# Nanobody edits against a Gemmatimonadota response regulatory domain

An arginine in a loop, with a proline two positions along, marks the site examined here on a response regulatory domain-containing protein from an unclassified Gemmatimonadota bacterium. All structures and binding changes came from computational modelling, and none was measured.

Target: MGKRVLLVTADLLFRSKLAAVVAAAGGEVTRDEATCDLAVLELPGPAADRVGELVRRRVPVLAFGSHVRPEALRAAREAGATAVPNSQVETRLRELLNG

Starting nanobody: QVQLVESGGGLVQPGGSLRLSCVDSRSIFSLNVVNWYRQAPGKERELVAALMIGGAAHYADSVKGRFTISRDNAKNTVYLQMRDLKPEDTAVYYCNLRVLSTRLPDPWGQGTQVTVSS

Structure prediction before any mutation:
């Protein structure tokens, strides 16, 4: 059974790289927030407002964003997400899905 | 493979407290959702508490305000602190990981009995 990963990013390179990580782990990318097993969200952006709701529904959240603007990462952590700098998101997603 | 070991159950009077422990030898609690479930005789297993990978905690309404889930990463242990225990809390308590990896089944412990009785 593959895991369904909600992937929300406006950056085409991040989307391509992270989708490849999901596929290599045997999962699938979904647009359906209601049925995902994990949400991977770029910060800042419209998905940032969804962290609290996802966490309340017991959906794990991996958020990522620029390390030079730490306030978005901190806010996501306070809402219940795991938040990492852009440079770490691929590695962290691989850890979560493989380990 | 991941093996989970629960401990800390026992017989306690109403109003009493117990702290349950769940130990995982592979140190992967921070990578996975950790749940405590309970099952009373003749009833379905129910979620009692969950600890998300980011540290947010969730509780069943019946235990909210009385139970606290927490994690000690240095000891690779998740706790369920139970206070103000009631007879309806009597059950076998199980810890479980909701594993994000597609290569592993969700591991369960064998459970620890909590009995609340005069």
């Amino acid at each position: 059974m593959g895991k369904r990963v909600l992937l929300v990013t406006a950056d085409l390179l991040f989307r391509s790289k992270l989708a490849a990580v999901v596929a290599a782990a045997g999962g699938e990318v979904t647009r359906d927030e209601a049925t995902c097993d994990l949400a991977v969200l770029e910060l800042p952006g419209p998905a940032a407002d969804r962290v609290g709701e996802l966490v309340r529904r017991r959906v794990p959240v991996l958020a990522f964003g620029s390390h030079v603007r730490p306030e978005a990462l901190r806010a996501a952590r306070e809402a219940g997400a795991t938040a990492v700098p852009n440079s770490q998101v691929e590695t962290r997603l691989r850890e979560l899905l493989n380990g | 493979q991941v093996q989970l070991v629960e401990s800390g159950g026992g017989l306690v009077q109403p109003g009493g407290s117990l702290r349950l422990s769940c130990v995982d030898s592979r140190s992967i609690f921070s990578l996975n959702v950790v749940n405590w479930y309970r099952q009373a005789p003749g009833k379905e297993r129910e979620l009692v508490a969950a600890l998300m990978i980011g540290g947010a905690a969730h509780y069943a309404d019946s235990v909210k305000g009385r139970f606290t889930i927490s994690r000690d990463n240095a000891k690779n242990t998740v706790y369920l602190q139970m206070r103000d225990l009631k007879p309806e809390d009597t059950a076998v308590y199980y810890c479980n990981l909701r594993v994000l990896s597609t290569r592993l089944p969700d591991p369960w412990g064998q459970g620890t009995q909590v009995t609340v009785s005069s």

Numbering is sequential along each chain, without an antibody scheme. Initially, the binder's framework, CDR2 and CDR3 met target R58, CDR1 and CDR2 touched target P60, and CDR3 reached target K3, L38 and L96. All edits were made to the binder, each round starting from the best design so far and being compared with it.

## Round 1. M52S/I53Q/L100M

In CDR2, M52 lay against target R58, V59 and P60, and I53 against P60 and L96. L100 in CDR3 touched target L38 and L96. The edits were predicted to boost binding greatly and were carried forward.

S52 now touched target G80. Q53 stayed against target P60 while hydrogen-bonding to T82 and the backbones of V61 and G80, and M100 extended to target P60, V61 and L62. Binder V33, Y37 and A50 gained contact with target R58, although binder H58 lost its hold on target V55 and R56. Polar pairing along the target's strands and fuller hydrophobic packing probably both helped.

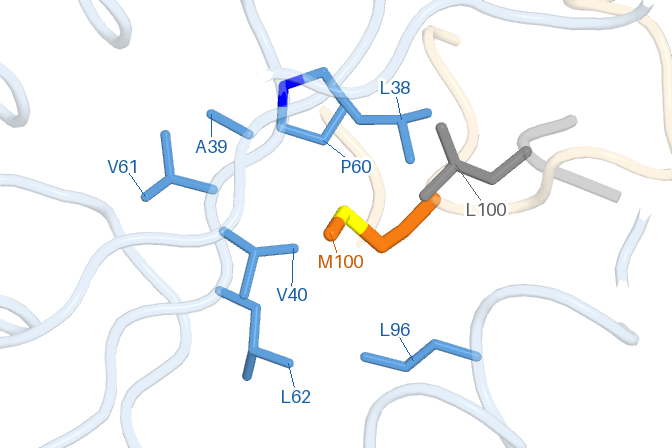
L100M near target L38, P60, V61, L62 and L96, with the old side chain gray, the new one orange and target residues blue. The close-ups each come from a single predicted structure, whose polar contacts are dashed; the text goes by what most predictions agree on, which may be fewer bonds.

## Round 2. N35Q/T102L

N35 hydrogen-bonded to target R58. T102 in CDR3 hydrogen-bonded to the backbones of target A25 and L97 and touched G27. This variant was expected to be a weaker binder and was dropped.

Q35 kept its bond and also rested against target R58, while L102 traded the hydroxyl's bonds for packing with target K3, A25 and L97. Binder Y37 and S101 lost bonds to target R58 and L97, respectively. These losses may have outweighed the gains, but neither edit could be blamed individually.

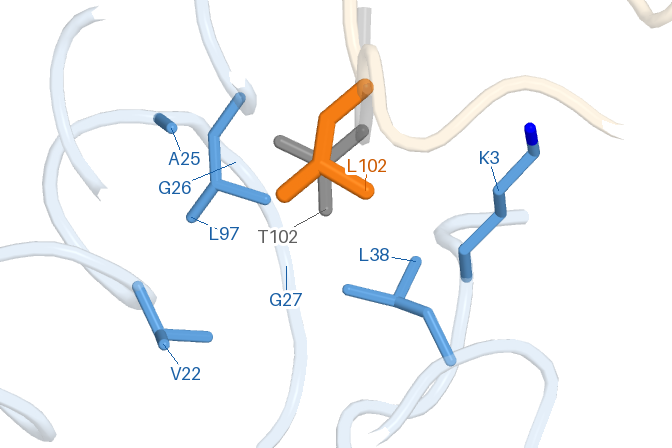
T102L beside target K3, A25, G27 and L97.

## Round 3. R98K/D106E

In CDR3, R98 hydrogen-bonded to the backbone of target R58 and touched P60, while D106 formed a salt bridge with target K3. The pair was predicted to be strongly deleterious.

No reliable complex emerged. Both charges were conserved, suggesting that geometry mattered: lysine lacks arginine's flat, multi-donor head, and glutamate is longer than aspartate.

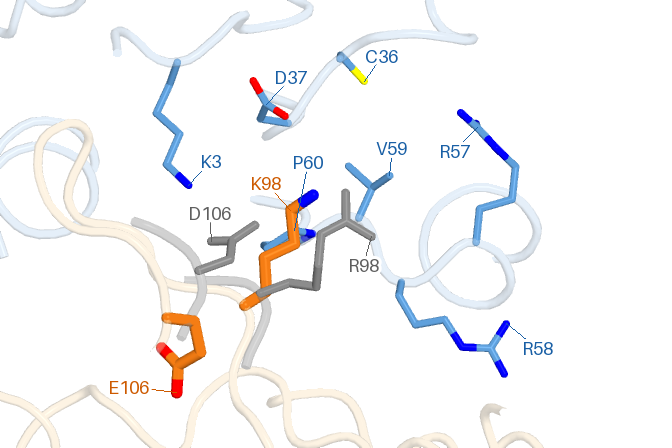
R98K/D106E with target K3, R58 and P60.

## Round 4. S52P/G54Y/L104F

S52 touched target G80, and G54 shared a backbone hydrogen bond with it. The backbone of L104 in CDR3 bonded to target K3. A large loss of binding was predicted.

P52 met target V55, Y54 spread over target R77 and G80 to T82, and F104 only grazed target K3. The backbone bonds from binder positions 53 and 54 to target G80 disappeared. Adding proline and removing glycine may have distorted CDR2 at a cost that the new packing could not repay.

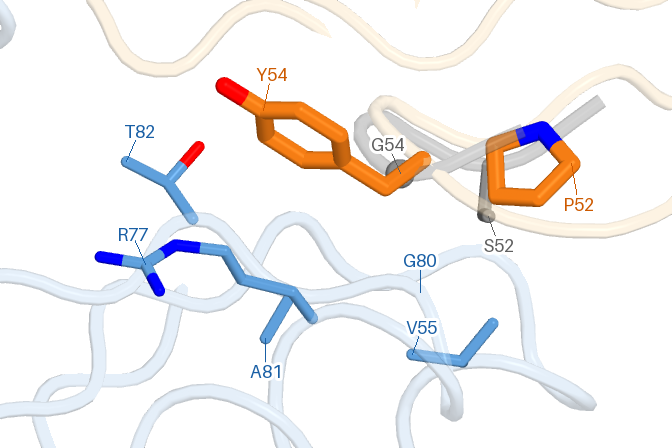
S52P/G54Y near target V55, R77, G80 and T82.

## Round 5. S52H/M100V

S52 sat against target G80, and M100 among target L38, P60, V61, L62 and L96. The edits were predicted to diminish binding sharply.

The model could not place this variant with confidence. Histidine may have crowded the target's loop, or short, branched valine may have underfilled the hydrophobic patch.

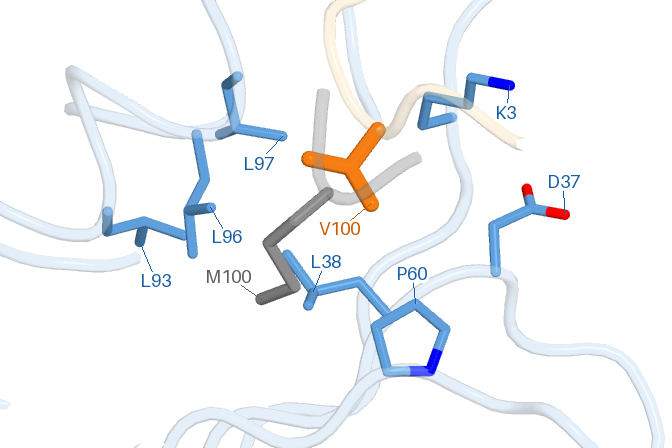
M100V among target L38, P60 and L96.

## Round 6. R98L/D106E

R98, bonded to the backbone of target R58, became leucine, and D106, paired with target K3, was again lengthened. A much weaker binder was expected.

Its placement was uncertain. Leucine's side chain cannot hydrogen-bond, but because D106E also appeared in round 3, that edit could have explained both results.

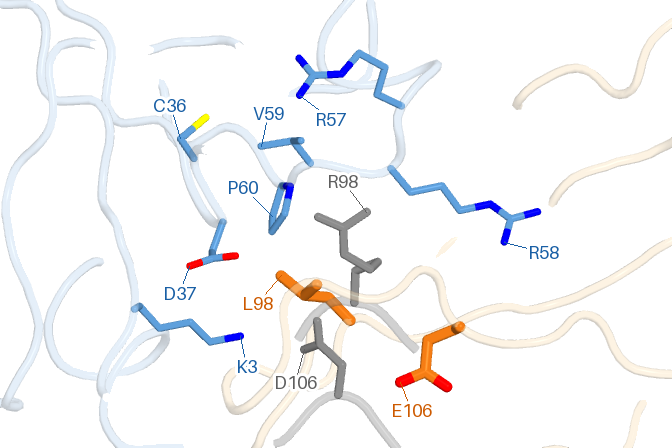
R98L/D106E beside target K3, R58 and P60.

## Round 7. N35Y/A50E/L104H

N35 hydrogen-bonded to target R58, A50 rested against that arginine, and the L104 backbone bonded to target K3. The combination was predicted to be highly deleterious.

No dependable pose was found. Glutamate could in principle pair with target R58, but two enlarged side chains may have left the arginine too little room.

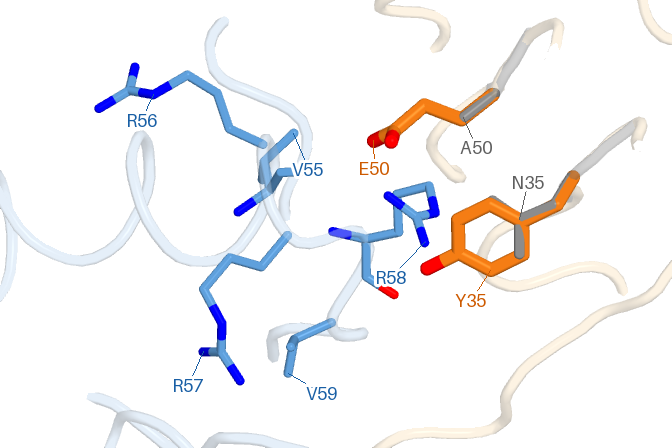
N35Y/A50E laid onto the earlier design's pose, near target R56, R57 and R58.

## Round 8. Q53I/M100L

Q53 hydrogen-bonded to target V61, G80 and T82, and M100 spanned the patch around target L38 and L96. Restoring their starting residues was predicted to diminish binding severely.

The binder had no well-defined position. Since only M52S remained from round 1, that edit appeared insufficient alone; glutamine's polar tip, methionine's reach or both were probably needed.

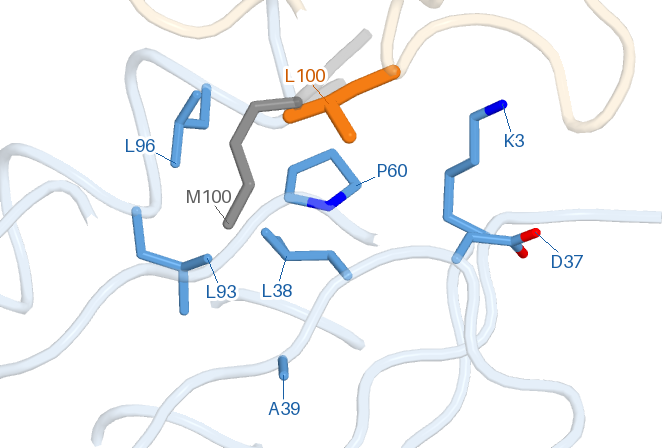
M100L near target L38, P60 and L96.

## Round 9. L31Y/D106S

L31 in CDR1 had no consistent target contact, whereas D106 was paired with target K3. This design was expected to be a far weaker binder.

The modelled complex was unreliable. Removing the negative charge opposite the lysine was a plausible cause, although tyrosine's bulk could also have interfered.

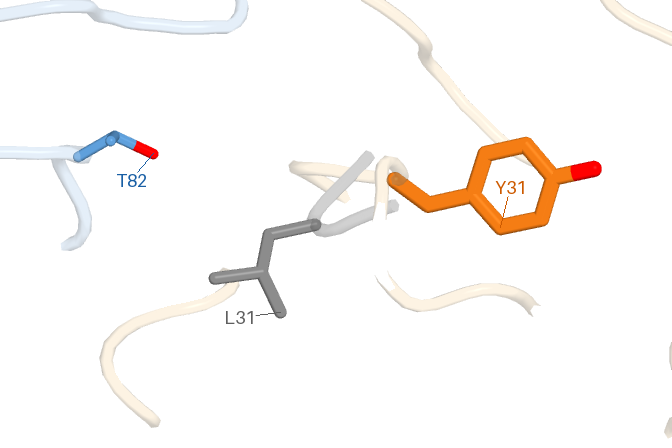
L31Y near target T82.

## Round 10. V33K/D106E

V33 in CDR1 touched target R58 and P60, and D106 held the salt bridge to target K3. The edits were predicted to be strongly deleterious.

No credible binding arrangement resulted. Lysine would bring a like charge beside the target's arginine, but D106E again confounded the interpretation.

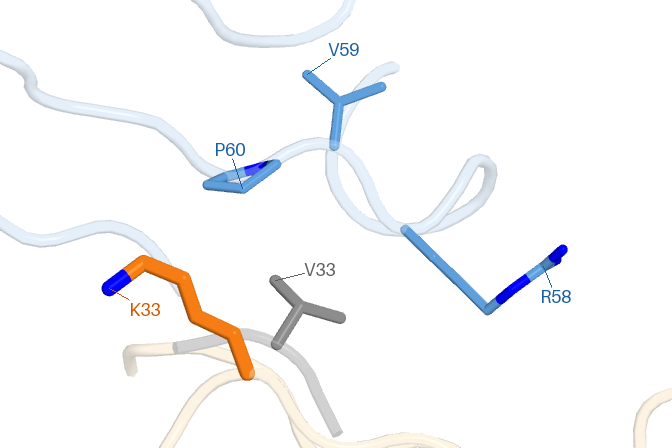
V33K laid onto the earlier design's pose, beside target R58, V59 and P60.

## Round 11. R26E/L104P

R26 in CDR1 only brushed target G99, and L104 bonded through its backbone to target K3. Predicted binding diminished greatly.

The pose was unresolved. Proline lacks a backbone NH and may have bent CDR3, while the slight contact of R26 revealed little about the charge reversal.

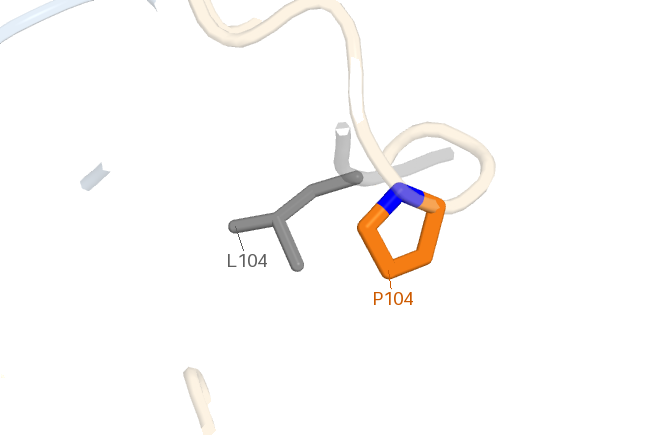
L104P, with no target residue close enough to be drawn.

## Round 12. S52Y/L104D

S52 touched target G80, and the backbone of L104 engaged target K3. Replacing both was expected to give a much weaker binder.

Modelling yielded no trustworthy complex. As with histidine, a ring at binder position 52 may not have fitted, though aspartate could also have unsettled CDR3.

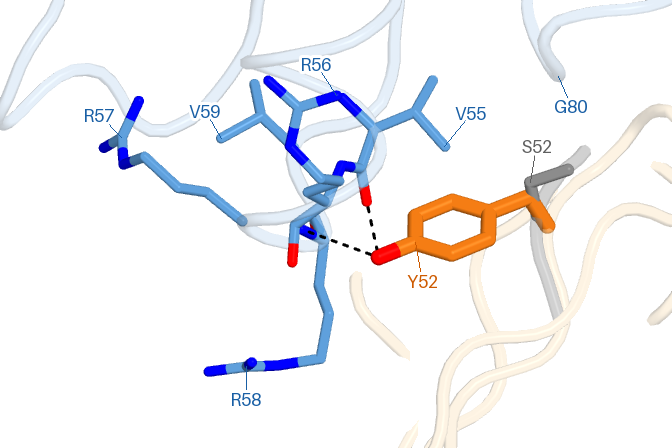
S52Y near target V55, R58 and G80.

## Round 13. N35Q/L104Y

N35 was hydrogen-bonded to target R58, and the L104 backbone to target K3. These edits were predicted to be beneficial, and the variant became the best design so far.

Q35 both bonded to and lay against target R58. Binder R98 gained packing there and a bond to the backbone of target R57, while binder Y37 lost its bond. Y104 only skimmed target K3 and G99. The same changes around R58 had occurred in round 2, so the contacts did not explain the opposite outcome.

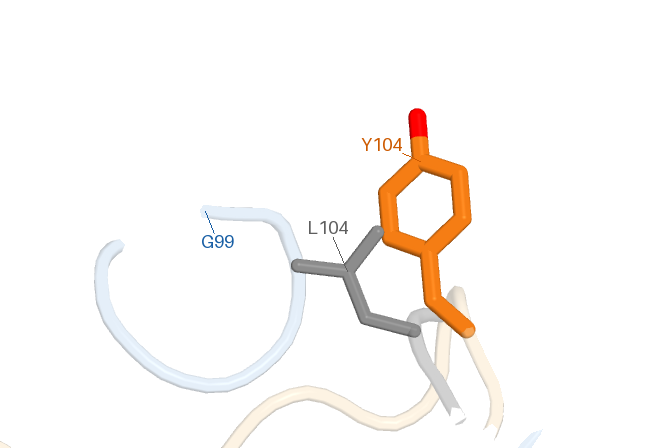
L104Y near target G99.

## Round 14. L31W/S52D

In the updated design, L31 touched target L96, and S52 hydrogen-bonded to the backbone of target G80. The pair was predicted to diminish binding substantially.

W31 merely grazed target T82 and R92, and D52 shifted to target V55. Binder G54 lost its bond to target G80, and binder Q35 its bond to target R58. Aspartate normally cannot donate a hydrogen bond as serine does, so it, the bulky tryptophan or both may have displaced the loops.

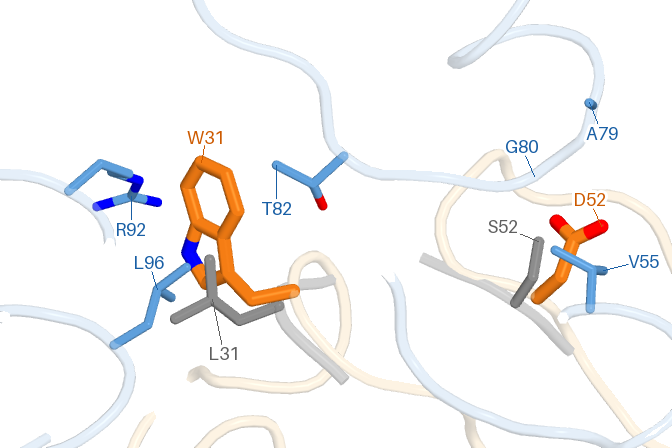
L31W/S52D with target V55, G80, T82, R92 and L96.

## Round 15. R98S/S101D/Y104F

R98 bonded to the backbones of target R57 and R58, S101 bonded to target K3 and the L97 backbone, and Y104 lightly touched target K3 and G99. The set was predicted to be severely deleterious.

No convincing pose remained. Serine probably could not match arginine's reach, and aspartate may have been ill-suited to the target's backbone at L97.

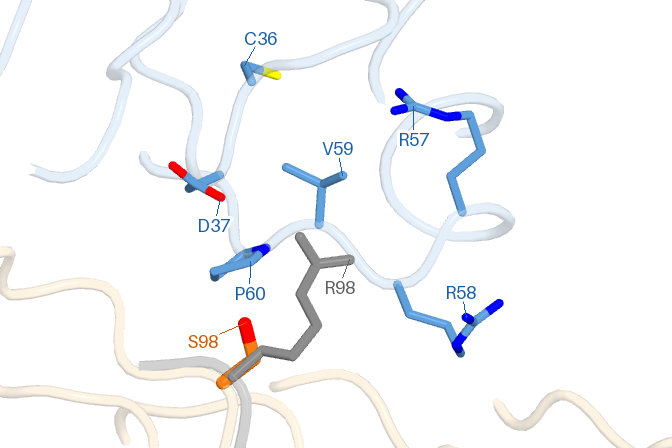
R98S laid onto the earlier design's pose, near target R57, R58 and P60.

## Round 16. H58M/T102L

Binder H58 in CDR2 made only marginal contact with target R56. T102 bonded to the backbones of target A25 and L97. The edits were predicted to boost binding and were kept.

M58 settled against target V55 and R56, and L102 against target K3, A25 and L97. Binder S101 gained bonds to the backbones of target L96 and G99, while binder R103 lost bonds to target A24 and N98. Added nonpolar packing probably helped. T102L had accompanied a predicted loss in round 2, so either its effect depended on context or H58M outweighed it.

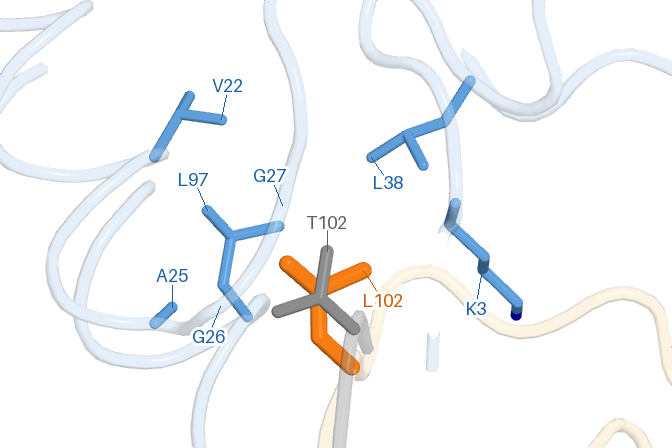
T102L with target K3, A25, G27 and L97.

## The resulting design

The best design overall carried N35Q/M52S/I53Q/H58M/L100M/T102L/L104Y. Its interface was modelled confidently, and it was expected to be a far stronger binder than the starting nanobody.

Final nanobody: QVQLVESGGGLVQPGGSLRLSCVDSRSIFSLNVVQWYRQAPGKERELVAALSQGGAAMYADSVKGRFTISRDNAKNTVYLQMRDLKPEDTAVYYCNLRVMSLRYPDPWGQGTQVTVSS

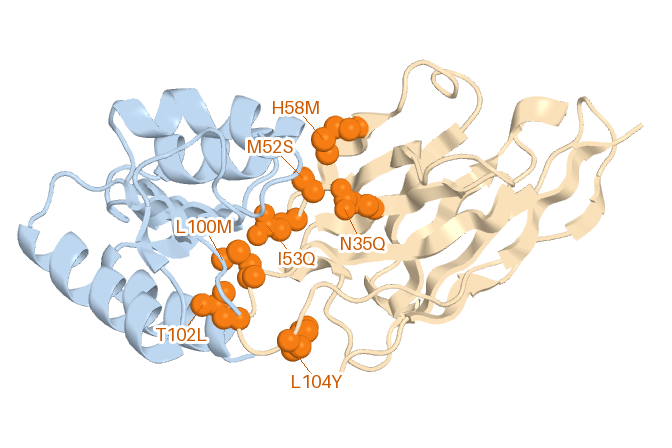
The whole final complex, with the target pale blue, the binder pale orange and side chains that differ from the start as orange spheres.

## What the predictions favored

The predictions favored surrounding target R58 with compact nonpolar residues (binder V33, L47 and A50) and hydrogen-bonding partners (binder Q35 and R98), the latter engaging backbone despite its like charge. Along target V61, G80 and T82, they favored a small hydroxyl, a long amide and glycine at binder positions 52, 53 and 54. Flexible, nonpolar methionines suited binder position 100, against target L38, P60 and L96, and position 58, against target V55 and R56. CDR3 anchored the other side, with binder S101 and L102 at target L97 and binder D106 opposite target K3.

Changes to avoid included rings, proline or aspartate at binder position 52, shorter side chains at 100, bulk or positive charge crowding target R58, and replacement of binder R98 or D106. Because every round combined edits, these preferences remained inferences about individual positions.